The target is a helix-turn-helix DNA binding domain protein, possibly just one domain of it. The site was a mostly helical surface with an acidic stretch on one side, and small polar residues and two arginines on the other.

Target sequence: MTTSTVHSRTPQFQLKDRLRLAREQRELEQIEIAAELGMSRATISNYERGVTAPGKLALNAWAAVCGVDPEWLRTGTPGEP

Starting antibody Fv: VH: QVQLLQGGAGLLKPSETLSLTCAVYGGSLRGYVWSWIRQPPGKGLEWIGEIDASGYTDYNPSLESRISISVDTSKNQVFLRVRFVTAADTAVYFCSGHTPFTTRYPGMDIWGQGTMVTVSS VL: DIVMTQSPLSLPVTPGEPASISCRSSQSLLGSSGNNYLVWYLQKPGQAPHLLIYLASNRASGVPGRFSGSGSGTDFTLKISRVEVEDVGVYYCMQLKQVPDTFGQGTKLEIK

In silico complex, binder last:
């Protein structure tokens, strides 16, 4: 008979959460990243609420502005070198 | 010149839905942030929320459960709905359009003349 | 919410003299970009507000040069170098660093 250890659940970050975290780690307000991406503040807010998802070009630009791995931003898993 | 023309109901009973229209003439919805702001009689200004030409919104959290802002690009119109109104919603309601207030663009704004909305007590 | 506090609330002035209006925020309005997310509006009697100053210090299109904005962080000032009769109305500061955008209480400028 084997005993198992009960582990606490670790929440997974969804795309909307990774977008917000990437921005916040740069200490950018939504109005600031909106200016960098050429978007409205409301568009940024809608992406971070998960109302709609940014397209591929917007995702890559978000990763570049925030200085994060674009594969991690897209999938939650760091890309391979 | 871009002009904003406001329309909609002015007198409501409690629990009714406030519906206001802001028509944009002489220009496009693109490139502007479209906002609703209200001013109770003799009092200051309160930001209700905003929308861009693509229909993306941000709302004042204090009102979020009761409001919706929408846009109809084919009619060049912006709308505000406020559900379950009370006497506290009595105010002049303004629509406005403004540039995003970044250093890349000159700051400018356009306002409607306001719609007085009275909610009976 | 970021609370905006204006002083004075009432400002009687003589035409030709300077005026100064203070606005303080409960949190810094300075972003990582180096911009201060603070706007000044004027609401003339019977009219909708109109933009005077954006990003704390930039005059909006068509605003006379006698208006200037200054300050950073939590303390901001609107100055009118020489008040004219057409400048009467209520002046509002507003922050847009964080949703919801919030206004000061207003400063009523009157000719004495």
């Amino acid at each position: 008979m084997t005993t198992s250890t009960v582990h606490s659940r670790t929440p997974q970050f969804q795309l909307k959460d990774r977008l917000r975290l990437a921005r916040e780690q740069r200490e950018l307000e939504q109005i600031e990243i909106a200016a960098e991406l050429g978007m409205s503040r409301a568009t940024i807010s809608n992406y971070e609420r998960g109302v709609t998802a940014p397209g591929k070009l917007a995702l890559n630009a978000w990763a570049a502005v925030c200085g994060v791995d674009p594969e991690w931003l897209r999938t939650g898993t760091p890309g391979e070198p | 010149q871009v002009q904003l023309l406001q329309g909609g109901a002015g007198l409501l009973k409690p629990s009714e839905t406030l519906s206001l229209t802001c028509a944009v003439y002489g220009g496009s919805l693109r490139g502007y942030v479209w906002s609703w702001i209200r001013q109770p009689p003799g009092k200051g200004l309160e930001w209700i929320g905003e929308i861009d030409a693509s229909g993306y919104t941000d709302y004042n959290p204090s009102l979020e459960s009761r409001i919706s802002i929408s846009v109809d690009t084919s009619k060049n119109q912006v709308f505000l709905r406020v559900r379950f109104v009370t006497a506290a919603d009595t105010a002049v309601y303004f629509c406005s359009g403004h540039t995003p207030f970044t250093t890349r663009y000159p700051g400018m704004d356009i306002w409607g003349q306001g719609t007085m909305v009275t909610v009976s007590s | 919410d970021i609370v905006m506090t204006q002083s004075p609330l009432s400002l009687p002035v003589t035409p030709g003299e300077p005026a100064s209006i203070s606005c303080r925020s409960s949190q810094s309005l300075l972003g990582s970009s180096g911009n201060n997310y603070l706007v000044w509006y004027l609401q003339k009697p019977g009219q909708a507000p109109h933009l005077l100053i954006y990003l704390a210090s930039n005059r909006a299109s068509g605003v006379p040069g006698r208006f200037s904005g200054s300050g950073s962080g939590t303390d901001f000032t609107l100055k009118i170098s020489r008040v004219e009769v057409e400048d009467v109305g209520v002046y509002y500061c507003m922050q847009l660093k964080q949703v919801p955008d919030t206004f000061g209480q207003g400063t009523k400028l009157e000719i004495k």

H: and L: mark the binder's heavy and light chains, each numbered sequentially, and unprefixed residues belong to the target. Every structure and outcome here came from computation, with nothing measured at the bench. Each trial was compared with the parent sequence, meaning the best design up to then.

Trial 1 was L:G31E/L:L96Y. The CDR-L1 glycine grazed E32, while the CDR-L3 leucine packed against I31 and hydrogen-bonded to R41 through its backbone. The pair was predicted to bind far more weakly and gave no reliable pose. Repulsion from E32 or crowding by the tyrosine could have been responsible.

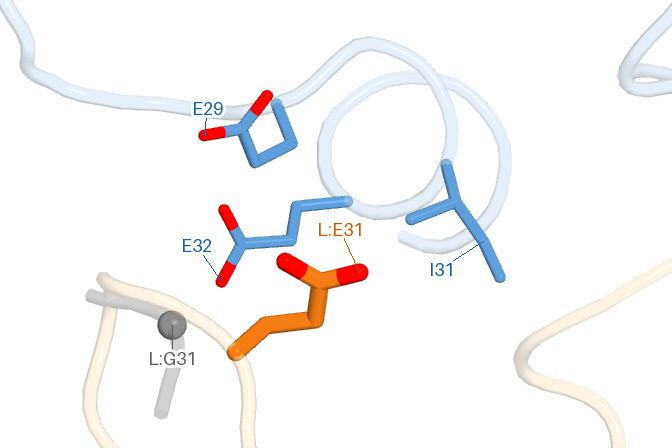
L:G31E near E29, I31 and E32, with the old side chain gray, the new one orange and target residues blue. Here and below, any dashes link polar atoms that lie close in one sampled model; a bond that most other predictions lack is treated as absent in the text.

Trial 2, L:Y37R, replaced a CDR-L1 tyrosine that lay against I31 and E32 and hydrogen-bonded to the latter. It was a much poorer predicted binder, with no dependable placement. Arginine complements E32 in charge, but probably could not replace the ring's packing.

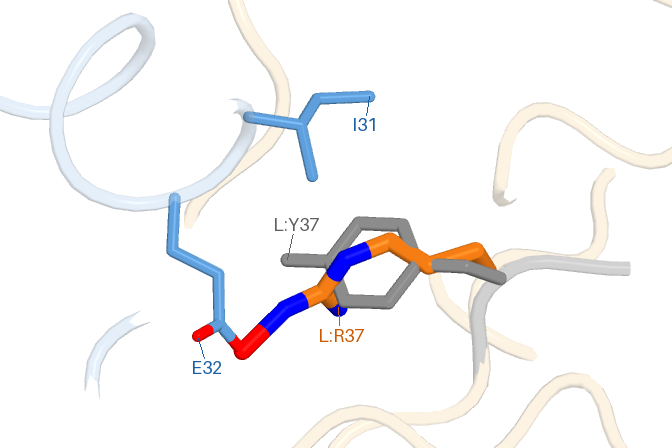
L:Y37R beside I31 and E32.

In trial 3, H:R104S/L:S33R, the CDR-H3 arginine had hydrogen-bonded to the A35 backbone, and the CDR-L1 serine had packed and hydrogen-bonded with E32. This variant outperformed in silico and became the parent sequence. H:S104 made no consistent contact. L:R33 kept the backbone bond to E32, packed on L28 and formed a salt bridge with E36, though it sat near the like-charged R26. Either substitution could have supplied the gain.

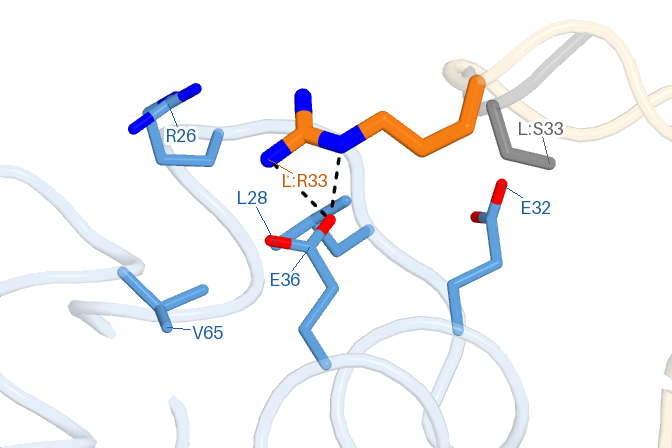
L:S33R among R26, L28, E32 and E36.

Trial 4 combined H:T102S/L:Y37R, changing a CDR-H3 threonine that now only brushed A35 and the tyrosine on I31 and E32. The combination was predicted to be very damaging, and no credible pose emerged. L:Y37R had done the same alone, so this said little about the serine.

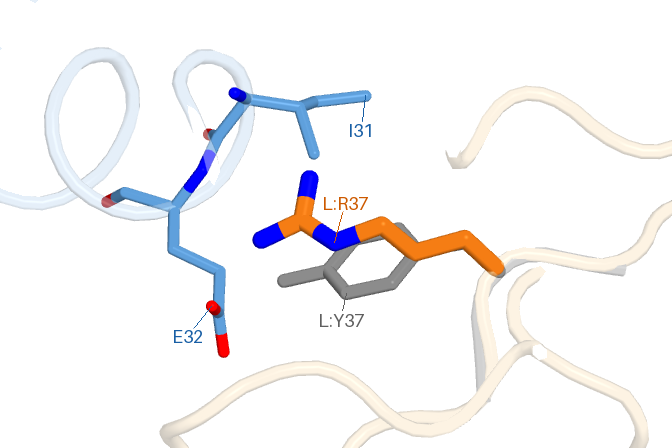
L:Y37R with I31 and E32.

Trial 5, L:L96F/L:K97F, changed the leucine on I31 and a lysine that packed and formed a salt bridge with E29. It underperformed in silico. L:F96 kept the leucine's contacts, whereas L:F97 rested on E29 without a charge to pair with it. L:Q98 gained a hydrogen bond to E29, but that apparently did not make up for the salt bridge.

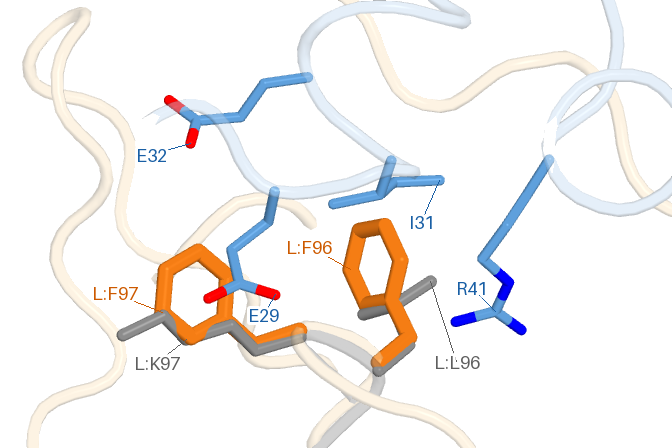
L:L96F/L:K97F near E29, I31 and R41.

Trial 6 made the single substitution L:G31D at the glycine skimming E32. Predicted binding was far weaker, with no trustworthy pose. Both acids tried here would add negative charge beside an acidic surface, although the loop may also have needed glycine's small size or flexibility.

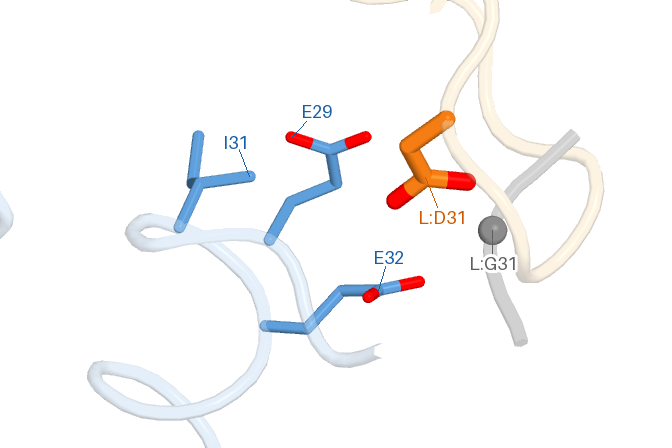
L:G31D near E29, I31 and E32.

Trial 7 was H:D52Y, at a CDR-H2 aspartate that hydrogen-bonded to S40 and T43 and packed on S40. The variant was a far poorer predicted binder and could not be placed with confidence. A bulky ring was probably unable to fit where a short side chain had met two hydroxyls.

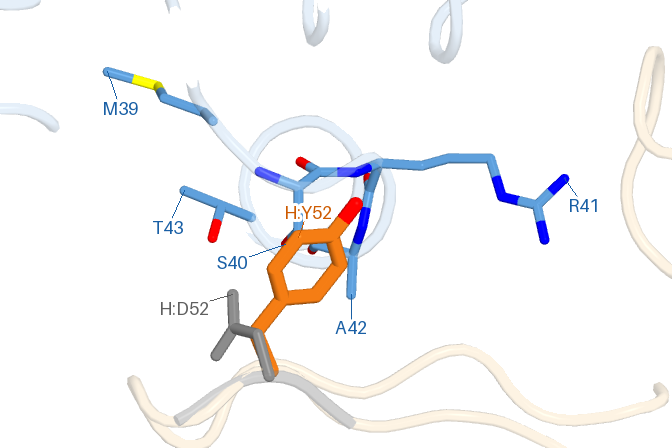
H:D52Y beside S40, R41, A42 and T43.

Trial 8, H:E50A/L:D101N, replaced two acids, in CDR-H2 and CDR-L3, that each formed a salt bridge with R41. It underperformed badly in silico, leaving the pose uncertain. R41 likely needed a negative partner, though the trial did not show which acid mattered more.

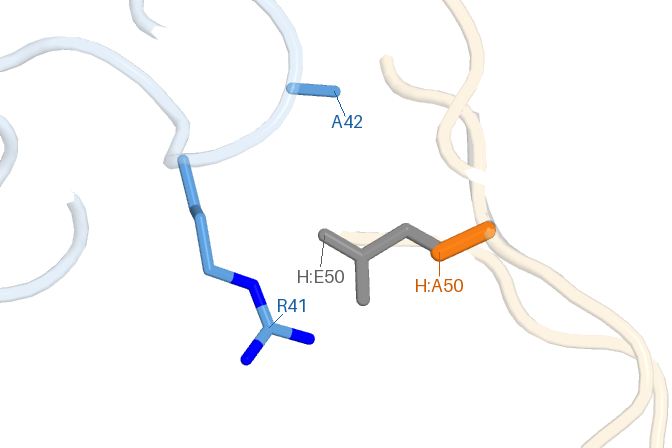
H:E50A next to R41 and A42.

In trial 9, H:D52N/H:D58L, the first aspartate had bonded to S40 and T43, while the second had a hydrogen bond to S45 and a salt bridge with R49. The result was predicted to bind more weakly. H:N52 kept both hydrogen bonds, but H:L58 traded its polar contacts for packing on R41 and A42, and L:V99 lost its contact with R41. That made the leucine the likelier culprit, without isolating it.

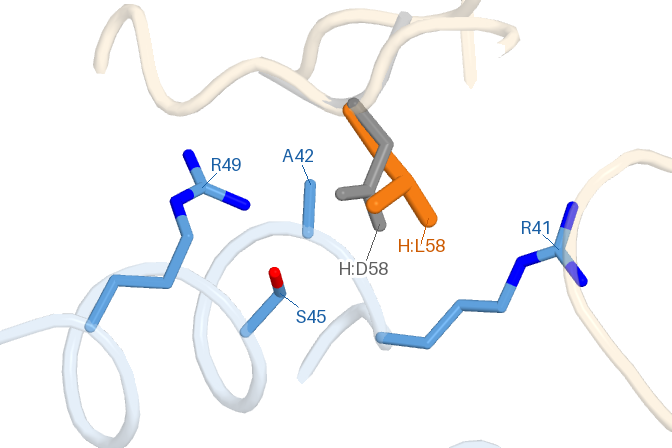
H:D58L among R41, A42, S45 and R49.

Trial 10 paired H:T102D/L:Y37H, at the threonine just reaching A35 and the tyrosine covering I31 and E32. This was predicted to be severely damaging, and no convincing pose was found. The smaller, more polar histidine may have packed poorly, and the added acid may also have hurt.

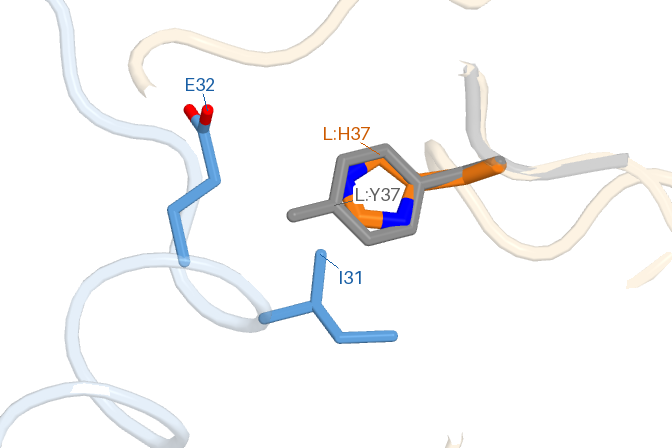
L:Y37H against I31 and E32.

Trial 11, L:Q98K, changed a CDR-L3 glutamine in marginal contact with E29 and R41. The substitution was predicted to be advantageous and was carried forward. L:K98 packed on E29 and formed a salt bridge with it, alongside L:K97. Turning a loose neutral contact into a charge pair plausibly explained the gain.

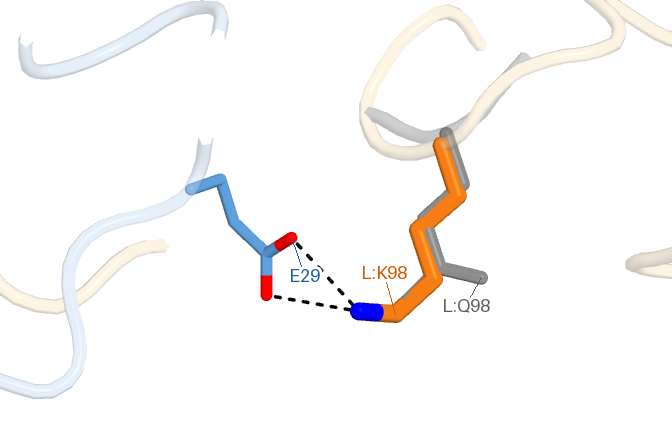
L:Q98K beside E29.

Trial 12 was L:L96F/L:K98R, at the leucine on I31 and the lysine newly paired with E29. It performed about the same in silico, so the parent sequence stayed. Both replacements kept their predecessors' contacts, and L:S32 and L:Y37 gained hydrogen bonds to E32. Preserving hydrophobic packing and positive charge seemed sufficient, which also pointed to L:K97F as the problem in trial 5.

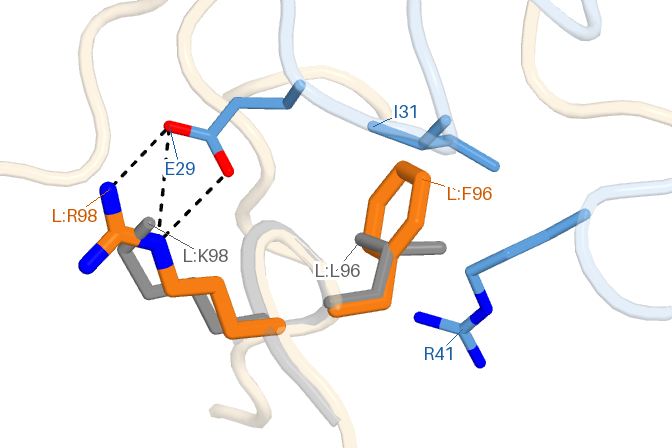
L:L96F/L:K98R with E29, I31 and R41.

Trial 13, H:Y56D/H:T57Y, changed a CDR-H2 tyrosine lying across A42, T43, N46 and T52, and a threonine whose backbone bonded to N46 and R49. This was a better predicted binder and became the parent sequence. H:D56 lost T52 but kept the other packing and added hydrogen bonds to T43 and N46. H:Y57 retained only the backbone bond to R49, and H:D58 gave up its R49 salt bridge while packing on S45. The new hydrogen bonds may have suited this polar patch, but neither substitution could be credited separately.

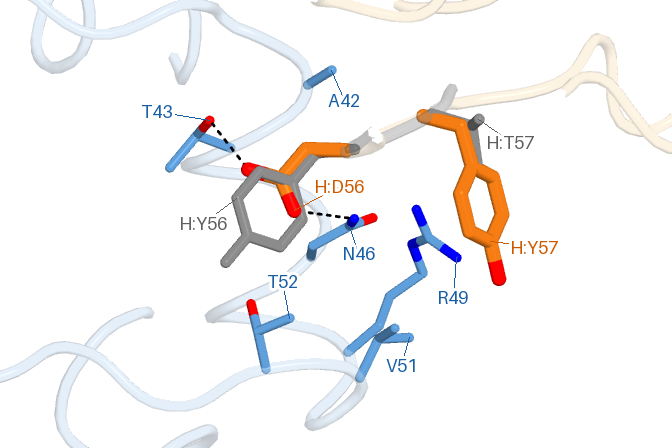
H:Y56D/H:T57Y near A42, T43, N46, R49 and T52.

Trial 14, H:Y57T/L:K98Q, reverted the tyrosine bonded through its backbone to R49 and the lysine paired with E29. It was predicted to bind much more weakly. H:T57 kept the backbone bond, but L:Q98 hardly reached E29, and H:D58 shifted its packing from S45 to A42. The lost salt bridge probably contributed, consistent with trial 11. H:Y57 may have mattered too, although its own contacts did not explain why.

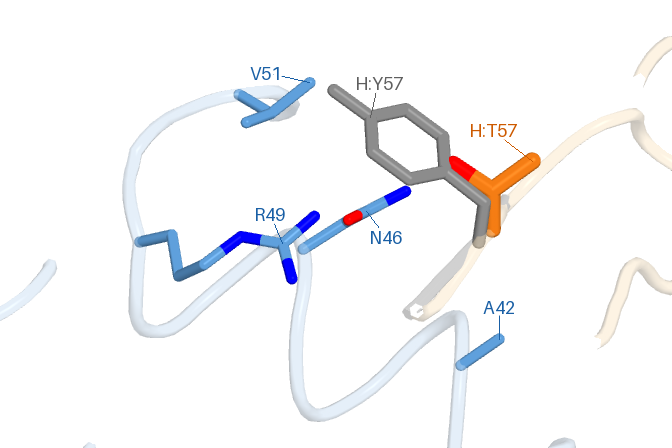
H:Y57T near A42, N46, R49 and V51.

Trial 15 was the reversion L:R33S, at the arginine contacting L28, E32 and E36 close to R26. It was predicted to be tolerated, with no real change, and the parent sequence kept its arginine. The serine recovered its packing and side-chain hydrogen bond with E32. The E36 salt bridge thus looked dispensable, hinting that H:R104S had helped in trial 3, though the background now differed.

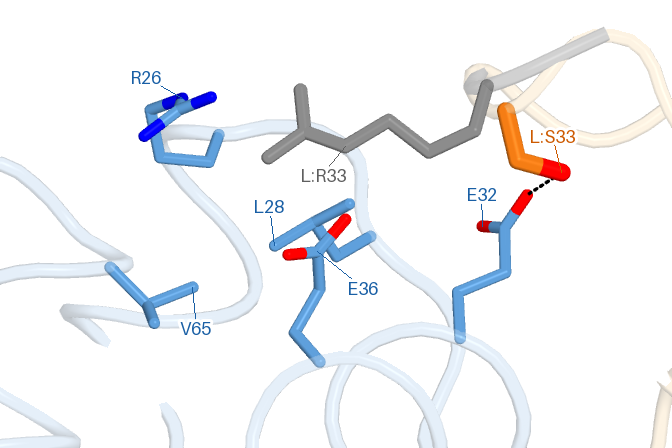
L:R33S among R26, L28, E32 and E36.

Trial 16, H:T102S/L:Y37P, altered the threonine at the edge of A35 and the tyrosine on I31 and E32. It was a poorer predicted binder. Neither new residue held a stable target contact, and L:K97 lost its salt bridge with E29, while L:R33 gained packing on E36. As with arginine and histidine at this position, losing the tyrosine's packing was a likely cause.

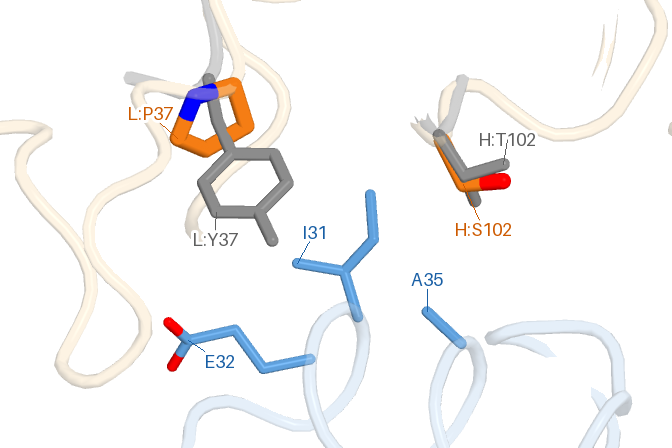
L:Y37P/H:T102S near I31, E32 and A35.

Trial 17 was H:Y57M/H:D58W, at the tyrosine with a backbone bond to R49 and the aspartate packed and hydrogen-bonded with S45. It underperformed by a wide margin in silico. H:M57 kept the backbone bond, and H:W58 spread over Q30, R41, A42 and S45 without the hydrogen bond. Meanwhile, L:V99 lost its packing on R41 and L:K98 its packing on E29. Like leucine earlier, tryptophan may have disturbed its neighbors while sacrificing a polar contact, though the methionine could share the blame.

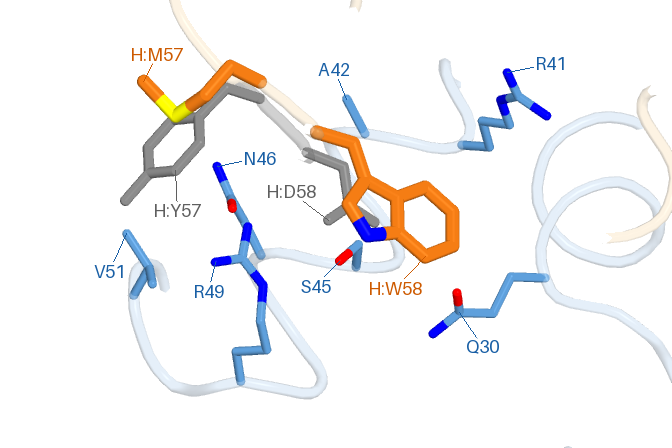
H:Y57M/H:D58W around Q30, R41, A42, S45 and R49.

The best design overall came from trial 13 and carried H:Y56D/H:T57Y/H:R104S/L:S33R/L:Q98K. It was predicted to bind far more tightly than the starting antibody, with a confidently modelled interface.

Its sequence: VH: QVQLLQGGAGLLKPSETLSLTCAVYGGSLRGYVWSWIRQPPGKGLEWIGEIDASGDYDYNPSLESRISISVDTSKNQVFLRVRFVTAADTAVYFCSGHTPFTTSYPGMDIWGQGTMVTVSS VL: DIVMTQSPLSLPVTPGEPASISCRSSQSLLGSRGNNYLVWYLQKPGQAPHLLIYLASNRASGVPGRFSGSGSGTDFTLKISRVEVEDVGVYYCMQLKKVPDTFGQGTKLEIK

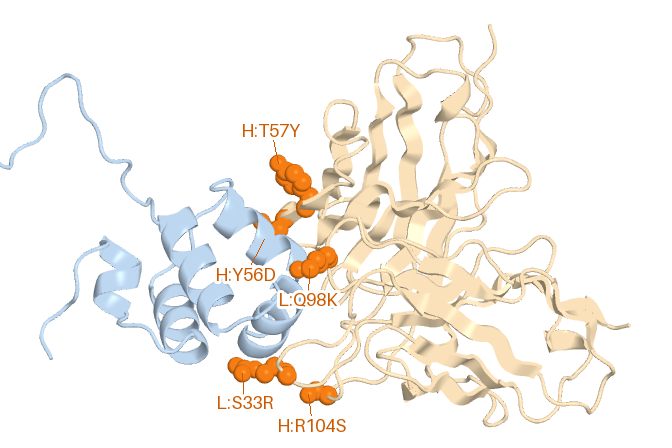
The final complex, with the target pale blue, the binder pale orange and side chains that differ from the start as orange spheres.

On the acidic side of this target, the predictions favored positive residues at L:97 and L:98 facing E29, tyrosine at L:37 over I31 and E32, and leucine or phenylalanine at L:96 against I31. L:33 accepted serine or arginine. On the other side, they favored keeping the acids H:E50 and L:D101 around R41, with short hydrogen-bonding side chains at H:52 for S40 and T43 and at H:58 for S45. H:D56 facing T43 and N46 was favored together with H:Y57.

The predictions argued against acids at L:31, replacing L:Y37, neutralizing both partners of R41, and bulky or hydrophobic residues at H:52 and H:58. Well-placed charge pairs and hydrogen bonds generally fared better than added hydrophobic bulk.